The target is a bacterial DUF1257 domain-containing protein.

Target sequence: MSHFTQVETKINDLVALKAALEELGLQFEEAAEDQLVKVRGWKGSTLTAEAKIKASKSYDIGLQLTEEGTYKLVADWWGIEEETNEEAAKIQQRIVQCYAKHKVKAEVAKQGFTLDEEQVEADGTIRLSVSRW

Starting antibody Fv, with the heavy and light chains each numbered sequentially: VH: DVQLQESGPSLVKPSQTLSLTCSVTGDSISFNSWSWIRKFPGNRLEYMGYVYNSGDTYYNPSLKSRISITRDTSKNQYYLDLNSVTTEDTATYYCANVRLDYWGQGTLVTVSA VL: DIVLTQSPATLSVTPGNSVSLSCRASQSVDDRLHWYQQKSHESPRLLIKAFGRRASGIPSRFSGSGSGTDFTLSINSVETEDFGMYFCQQSYDEPPTFGGGTKLEIK

Computed backbone of the complex, before any changes:
């Protein structure tokens, strides 16, 4: 299908995103300076992005930078769902939630705290226990 | 459990707009992608179009500018509008998710003078 | 549009016997072919998803095979509840299209 579609996010920190993607076991590729990466879609169709996540054997999720400095997720979501047998919304949610967790962990570490425990509650709330050095 | 239910008129006059509502329970409509399918007399199925969780739409070219699919996330409903109907639009109309693993019960709409 | 041609149009079978239903596409749809069952006065029910994957809750007597242009739905040891219409559908190109159906009826 020739319908790359986009999902808005508040992702603006690729360091936190890389940490999140490593936790999720997802392959991540950033474009080299002054270049873009090719995001694979239907029938070998491509678009370009500042970075991409390998979503399945044949498909990528592109990260395209917006004017606000956030990234939108751009992919052929129908193709991904069929190839992975998983709902696109669940894939998107896992990435965004894990990213948010790593953003908080990075801020906690920057302020000199040590992370002792983390919990994800049923409603998606992330609870962190920290210690001061 | 996701459940879908169509509602709307069962009789529409030629040249009018056919308007149907799909009420979704058991899932937020903003987290999934939703479609409309119709079945003509004689067992021919037609995929009419869909709306993605992003709000983007796709419409079958056979329906071109006659079709509109919209949603109201506050009511957890999405809608079909089909303009300028003729007797050829007489069919059973189904709402479903885009993967077609959840279907409404269908509603027969007859277009007749 | 990709045309899906189902054959036979009607298939009469005695319960306990096995059957195969054919779906042929006018051009390759790779593995993006789905199968649905529709009984009288009911909504369609997804049986087989793309890549020949059985949908949740579907008995193992249903299986899908094929790739490209030629696809088969097999029903091993047909039961009385299996009678009804069967449709194939491709999700390879827009618009998604359906086959004309095969009616499975009691012999």

Every structure and binding outcome here comes from computation, not experiment.

Round 1. Heavy Y50 rests against target W78, while heavy S54 grazes target T5 and Q6. Is the antibody predicted to bind worse after heavy Y50→M/S54→N than the starting design does?

Result: Yes, it is predicted to bind worse, and no reliable pose emerges. Methionine may be a poor substitute for a flat ring beside tryptophan, though either substitution could be responsible. The starting design remains the current lead.

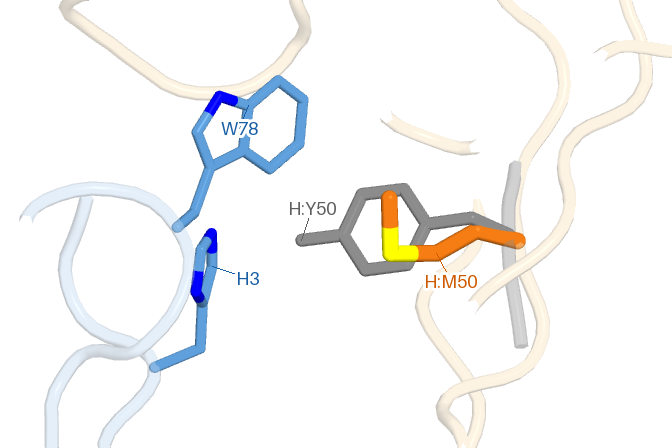
Heavy Y50→M is laid onto the earlier pose near target H3 and W78, with the old side chain gray, the new one orange and target residues blue. In every panel, a dashed line is a polar contact in that particular model; some don't hold up in repeat predictions, and the text doesn't count them.

Round 2. Heavy V98 touches target W78. Light Y92 lies against target W42 and K43, and its backbone hydrogen-bonds to W42. What is the expected outcome of heavy V98→R/light Y92→D relative to the current lead?

Result: Binding is likely much impaired, and the complex cannot be modelled confidently. Aspartate lacks the broad surface that tyrosine offers to tryptophan and lysine, but its effect cannot be separated from the arginine's.

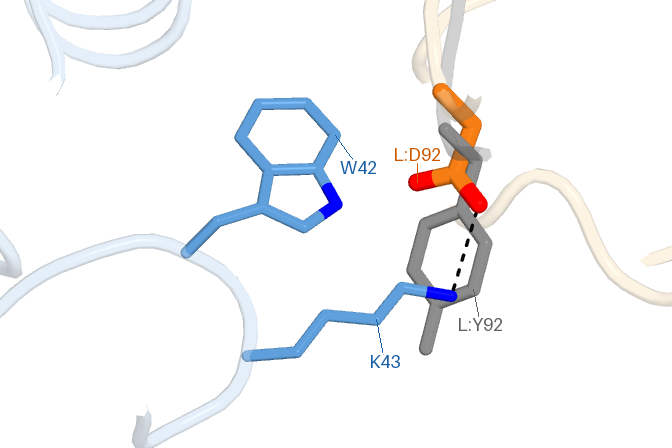
Light Y92→D is shown with target W42 and K43.

Round 3. Heavy V98 contacts target W78. Light R32 forms a salt bridge with target E82 and a hydrogen bond with Y59, and light F51 covers target E82 and E83. Is heavy V98→S/light R32→N/light F51→R expected to enhance or reduce affinity?

Result: It is expected to reduce it sharply. With no dependable pose, the cause is uncertain, although removing a positive partner of target E82 and a nonpolar neighbor of W78 could both contribute.

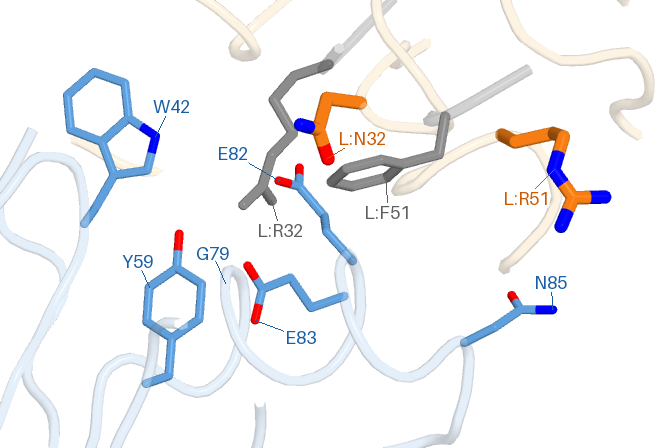
Light R32→N/F51→R is shown with target W42, Y59, E82 and E83.

Round 4. Heavy Y52 leans on target T5, heavy V98 on target W78, and light E94 on target M1 and H3, hydrogen-bonding to the histidine. Does heavy Y52→E/heavy V98→R/light E94→P give a worse predicted binder than the current lead?

Result: Yes, far worse, again without a trustworthy pose. Proline might distort the light-chain loop, but this combination says little about any substitution individually.

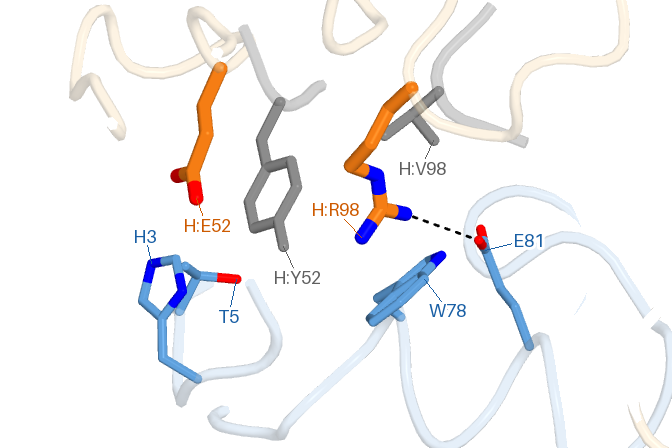
Heavy Y52→E/V98→R is shown with target H3, T5, W78 and E81.

Round 5. Heavy D56 only brushes target T5 and Q6. Heavy R99 lies along target E81 and forms a salt bridge with E87. How is heavy D56→F/R99→Q expected to compare with the current lead?

Result: Binding is likely comparable, so the lead stays. Heavy F56 settles against target H3 and T5, while heavy Q99 and Y52 both hydrogen-bond to target E81. These gains may offset the lost salt bridge.

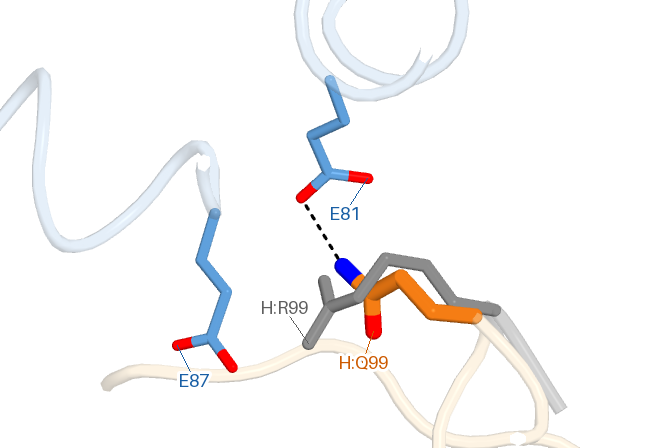
Heavy R99→Q is shown with target E81 and E87.

Round 6. Heavy F31 and N32 make only glancing contact with target A89 and E87, respectively, and heavy N53 hydrogen-bonds to target Q92. Should heavy F31→S/N32→R/N53→F raise or lower predicted affinity?

Result: It is expected to raise it, and this design becomes the current lead. Heavy F53 nestles against target V7, W77, A88 and A89, a nonpolar patch that plausibly suits a phenyl ring better than an amide. Heavy R32 forms a salt bridge with target E87, despite approaching the positive K90. Heavy S31 makes little contact. The gain belongs to the group, with the ring and the charge pair as likely contributors.

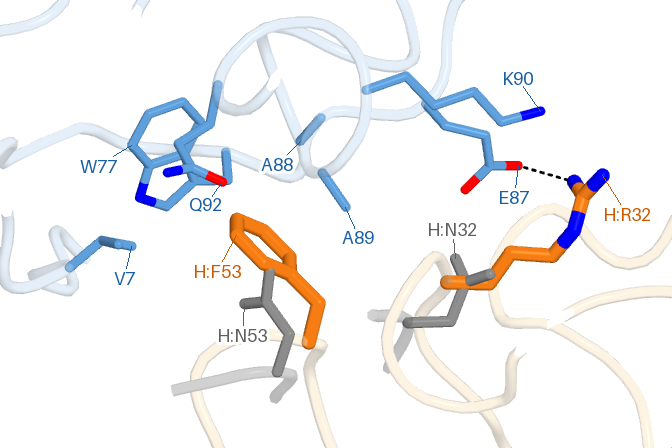
Heavy N53→F/N32→R is shown with target V7, W77, E87, A88, A89 and K90.

Round 7. Heavy V98 sits against target W78, light F51 against target E82 and E83, and light E94 against target M1. Is predicted binding worse after heavy V98→R/light F51→A/light E94→I?

Result: No, it is predicted to be better, and all these substitutions are carried forward. Heavy R98 keeps the contact with target W78 and adds salt bridges to E81 and E82, while light R32 loses its own bridge to E82. Light A51 has no consistent contact, and light I94 still touches target M1.

Arginine seems well matched to this site, offering a long stem to the tryptophan and a positive tip to the glutamates. It also appeared in rounds 2 and 4, so its value probably depends on the accompanying substitutions or the remodelled lead.

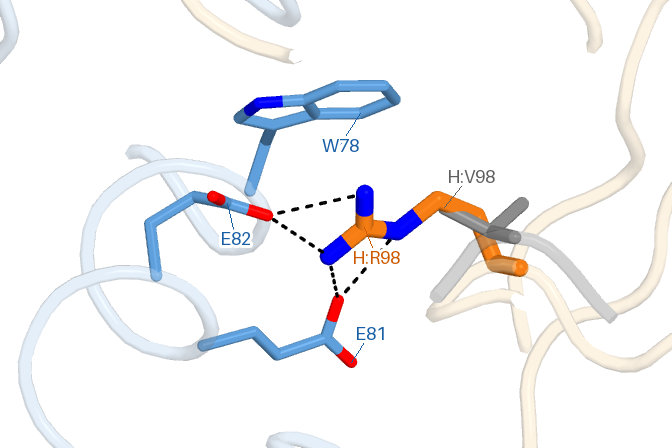
Heavy V98→R is shown with target W78, E81 and E82.

Round 8. Heavy S30 skims target A89 and Q93, heavy S31 hydrogen-bonds to Q93, and heavy F53 covers the target's V7, W77, A88 and A89 patch. What outcome is expected from heavy S30→I/S31→G/F53→D?

Result: Binding is likely much impaired relative to the current lead. Heavy D53 retains only target A89, heavy I30 makes no lasting contact, and heavy G31 loses the hydrogen bond. Salt bridges from heavy R32 to target E87 and heavy D27 to target K90 also disappear. A small, charged side chain is probably a poor cover for the nonpolar patch.

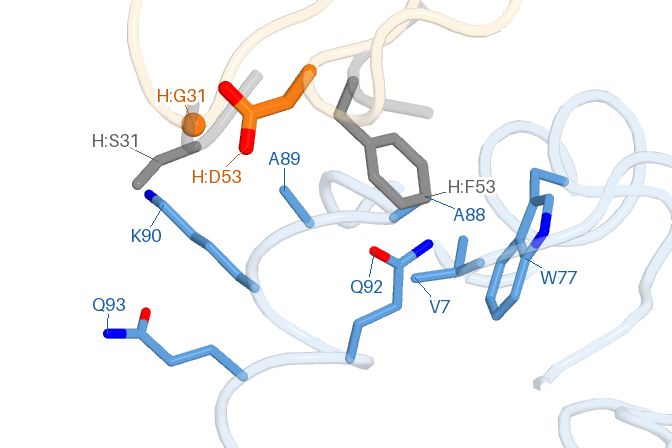
Heavy F53→D/S31→G is shown with target V7, W77, A88, A89 and Q93.

Round 9. Heavy F53 occupies that same patch. Heavy R99 now runs along target E81, N85, E86 and E87, hydrogen-bonding to N85 and pairing with the charge of E87. Is heavy F53→G/R99→G expected to strengthen or weaken binding?

Result: It is expected to weaken it greatly. Heavy G53 hardly reaches target A89, and heavy G99 makes no stable contact. New hydrogen bonds from heavy S33 to target E81 and E87 apparently cannot make up for removing both large side chains.

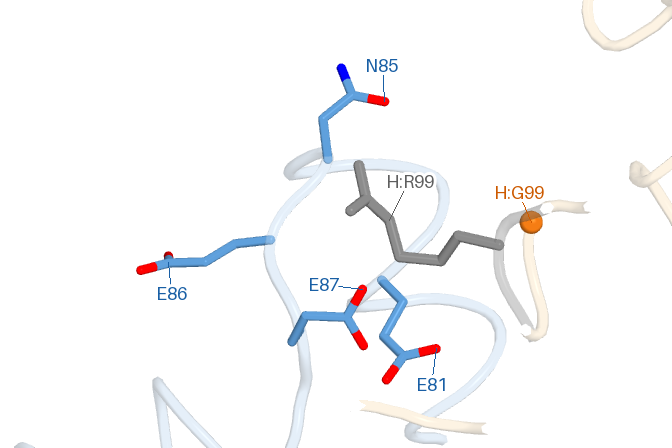
Heavy R99→G is shown with target E81, N85, E86 and E87.

Round 10. Heavy S31 hydrogen-bonds to target Q93. Heavy Y52 now contacts target W77 and W78 and hydrogen-bonds to E81, while light R53 touches target N85. Is heavy S31→T/heavy Y52→L/light R53→N predicted to bind worse than the current lead?

Result: Yes, much worse. Heavy T31 loses the hydrogen bond, heavy L52 merely grazes target T5, and light N53 has no persistent contact. The bridge between heavy D27 and target K90 also goes. Losses spread across the interface probably add up.

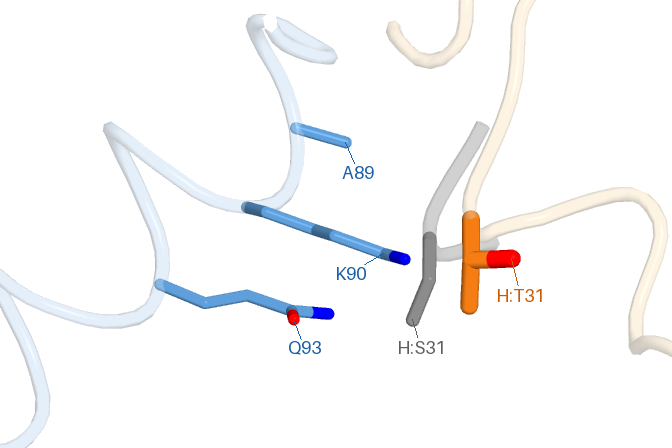
Heavy S31→T is shown with target A89, K90 and Q93.

Round 11. Heavy Y52 meets target W77, W78 and E81, and light I94 meets target M1. How is heavy Y52→F/light I94→L expected to fare against the current lead?

Result: Binding is likely impaired. Heavy F52 keeps only target W77, and heavy N97 loses a hydrogen bond to target E87, although light L94 adds contact with target W78. Phenylalanine, like leucine in round 10, has no polar tip, so heavy position 52 may prefer a side chain that can hydrogen-bond.

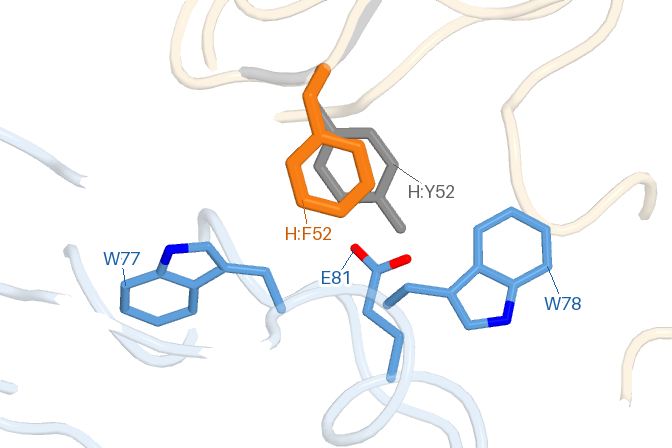
Heavy Y52→F is shown with target W77, W78 and E81.

Round 12. Heavy Y50 lies against target W78, heavy F53 covers the nonpolar patch, and heavy S54 brushes target T5, Q6 and V7. Would heavy Y50→S/F53→Y/S54→G enhance or reduce expected affinity?

Result: It is expected to reduce it greatly, with no convincing pose. As in round 1, the ring at heavy position 50 is gone, but heavy position 54 changes both times too. The added hydroxyl at heavy position 53 cannot be judged separately.

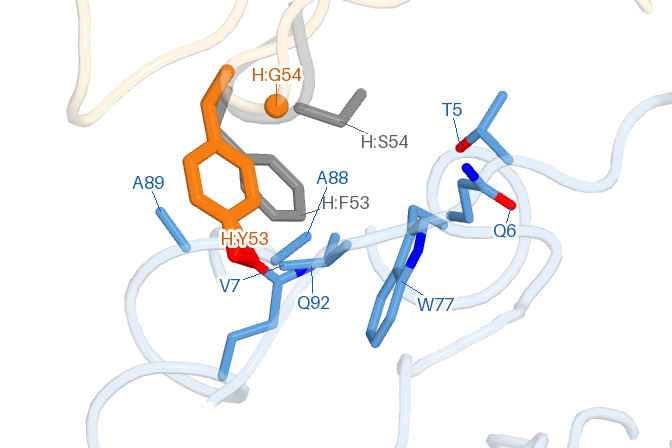
Heavy F53→Y/S54→G is shown with target T5, V7, W77, A88 and A89.

Round 13. Heavy F53 rests on the nonpolar patch, heavy R98 spans target W78, E81 and E82, and light D93 scarcely touches target M1. Is the antibody a worse predicted binder after heavy F53→N/heavy R98→P/light D93→E?

Result: Yes, by a wide margin. Heavy N53 regains its hydrogen bond to target Q92 but keeps only A89 from the patch. Heavy P98 loses the salt bridges and barely reaches target W78. Light E93 contacts target W42 and pairs with K43, and light R32 recovers its bridge to target E82, yet these gains seem too small to offset the heavy-chain losses.

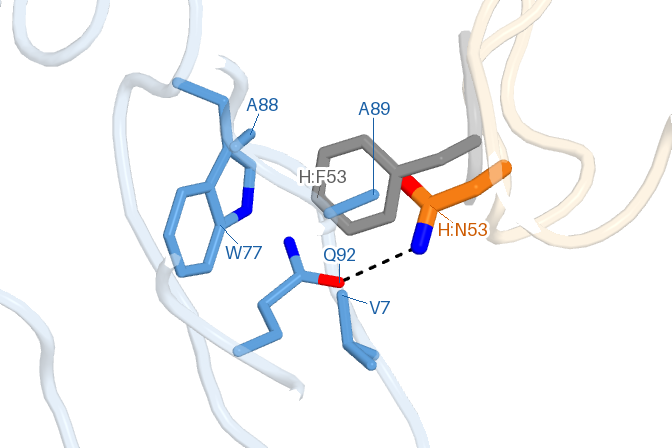
Heavy F53→N is shown with target V7, W77, A88, A89 and Q92.

Round 14. Heavy Y52 touches both target W77 and W78 and hydrogen-bonds to E81, while heavy D56 rests on target T5 and hydrogen-bonds to it. What is the expected outcome of heavy Y52→E/D56→S?

Result: Binding is likely improved, and this design becomes the current lead. Heavy E52 keeps target W77 and takes over the hydrogen bond to T5, which heavy S56 still touches. Light I94 gains contact with target W78. Heavy D101 no longer sits close to the like-charged target E87, although hydrogen bonds to target E87 and Q93 are lost.

The contacts do not fully explain the gain. They do fit a preference for a polar tip at heavy position 52, and show that its bond to target E81 is dispensable here. The same glutamate appeared in round 4, so context evidently matters.

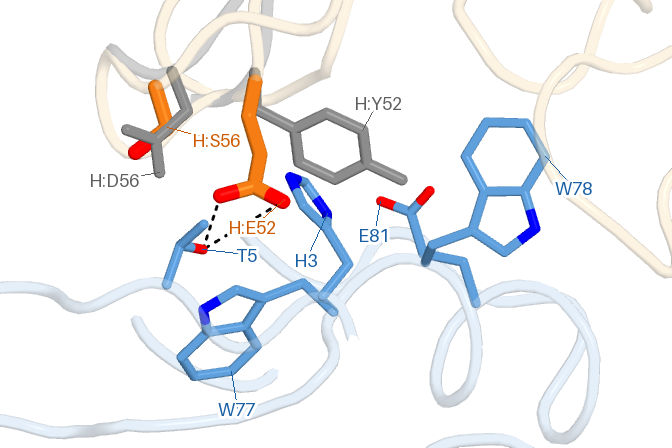
Heavy Y52→E/D56→S is shown with target T5, W77, W78 and E81.

Round 15. Light D93 now touches target W42 and forms a salt bridge with K43, and light P96 sits against target W78. Is light D93→I/P96→V expected to increase or decrease affinity?

Result: It is expected to decrease it. Light I93 and V96 keep their respective tryptophan contacts, but the bridge to target K43 vanishes. So do the bridge from heavy R98 to target E82 and the backbone hydrogen bond from light S91 to target W78. Isoleucine cannot pair with lysine's charge, and replacing proline may loosen the loop.

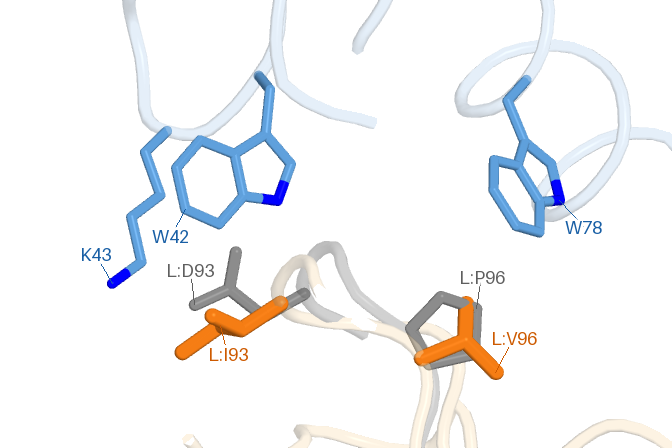
Light D93→I/P96→V is shown with target W42, K43 and W78.

Round 16. Heavy R99 engages target E81 and N85 through E87. Light R32 touches target E82, and light S91 hydrogen-bonds to target E82 and, through its backbone, W78. Is heavy R99→Y/light R32→Y/light S91→Y predicted to bind worse than the current lead?

Result: Yes, far worse, and the pose is uncertain. The substitutions remove positive charge facing an acidic surface, and a bulky ring may not fit where serine sat.

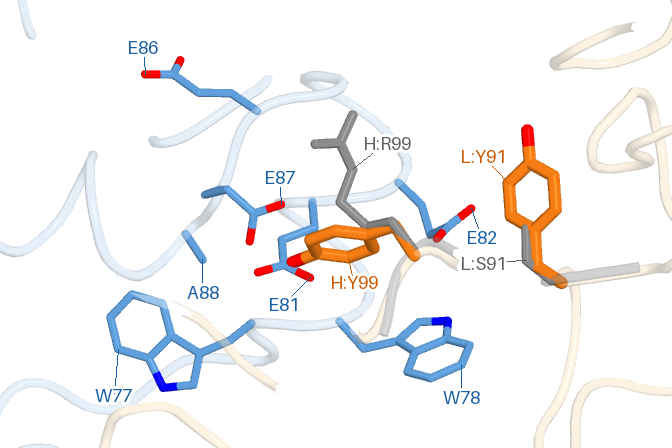
Heavy R99→Y/light S91→Y is laid onto the earlier pose near target W78, E81, E82 and E87.

Round 17. Heavy R32 pairs with target E87, heavy E52 contacts target T5 and W77, and heavy F53 covers the nonpolar patch. How should heavy R32→G/E52→Y/F53→L compare with the current lead in predicted binding?

Result: It is likely much impaired, with no reliable pose. Tyrosine at heavy position 52 served in earlier leads, so losing the arginine and the phenyl ring may matter more, though neither is tested alone.

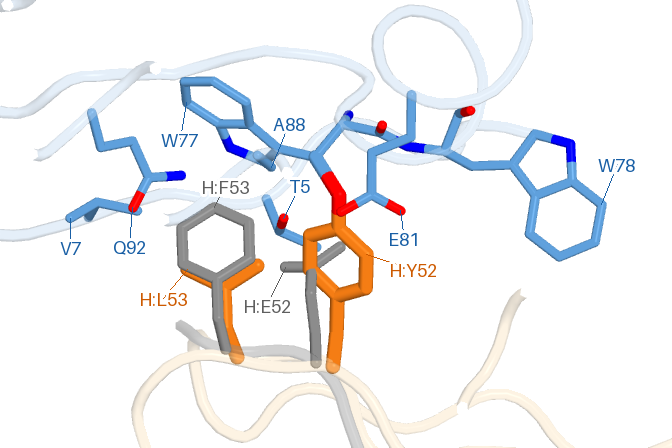
Heavy F53→L/E52→Y is shown with target T5, V7, W77, W78 and A88.

The best design is the lead from round 14, which has a confidently modelled interface and is predicted to bind far better than the start. It carries heavy F31→S/N32→R/Y52→E/N53→F/D56→S/V98→R and light F51→A/E94→I.

Its sequence is: VH: DVQLQESGPSLVKPSQTLSLTCSVTGDSISSRSWSWIRKFPGNRLEYMGYVEFSGSTYYNPSLKSRISITRDTSKNQYYLDLNSVTTEDTATYYCANRRLDYWGQGTLVTVSA VL: DIVLTQSPATLSVTPGNSVSLSCRASQSVDDRLHWYQQKSHESPRLLIKAAGRRASGIPSRFSGSGSGTDFTLSINSVETEDFGMYFCQQSYDIPPTFGGGTKLEIK

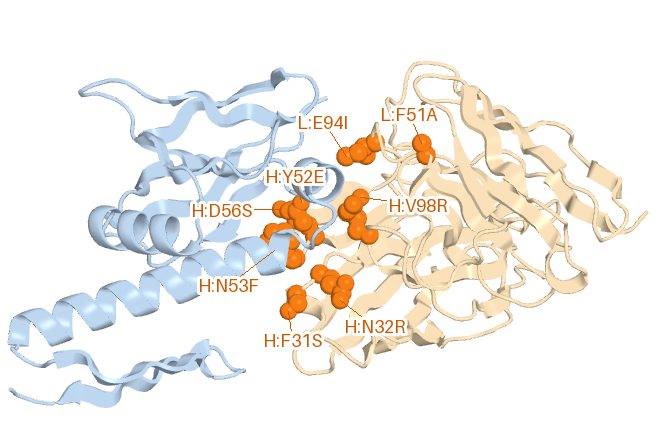
The final complex is shown with the target pale blue, the antibody pale orange and side chains that differ from the start as orange spheres.

For this target, the predictions favor nonpolar cover on its hydrophobic residues and positive charge beside its glutamates. Target W78 is surrounded by the ring of heavy Y50, the stem of heavy R98, and light I94 and P96. The patch of target V7, W77, A88 and A89 appears to suit phenylalanine at heavy position 53. Arginine is favored at heavy position 98 for target E81 and E82, and at heavy positions 32 and 99 for E87, although glutamine at 99 was tolerated in an early combination.

Around this core, the predictions favor a hydrogen-bonding side chain at heavy position 52, ideally glutamate with serine at 56, near target T5. They also favor keeping small, polar light S91 beside target E82, aromatic light Y92 against target K43, and acidic light D93 and heavy D27 opposite target K43 and K90.

They disfavor combinations that strip the rings from heavy positions 50 and 53, replace the interface arginines with glycine or proline, or crowd the acidic surface with tyrosines. Because substitutions were always made in groups, each single-position preference remains an inference.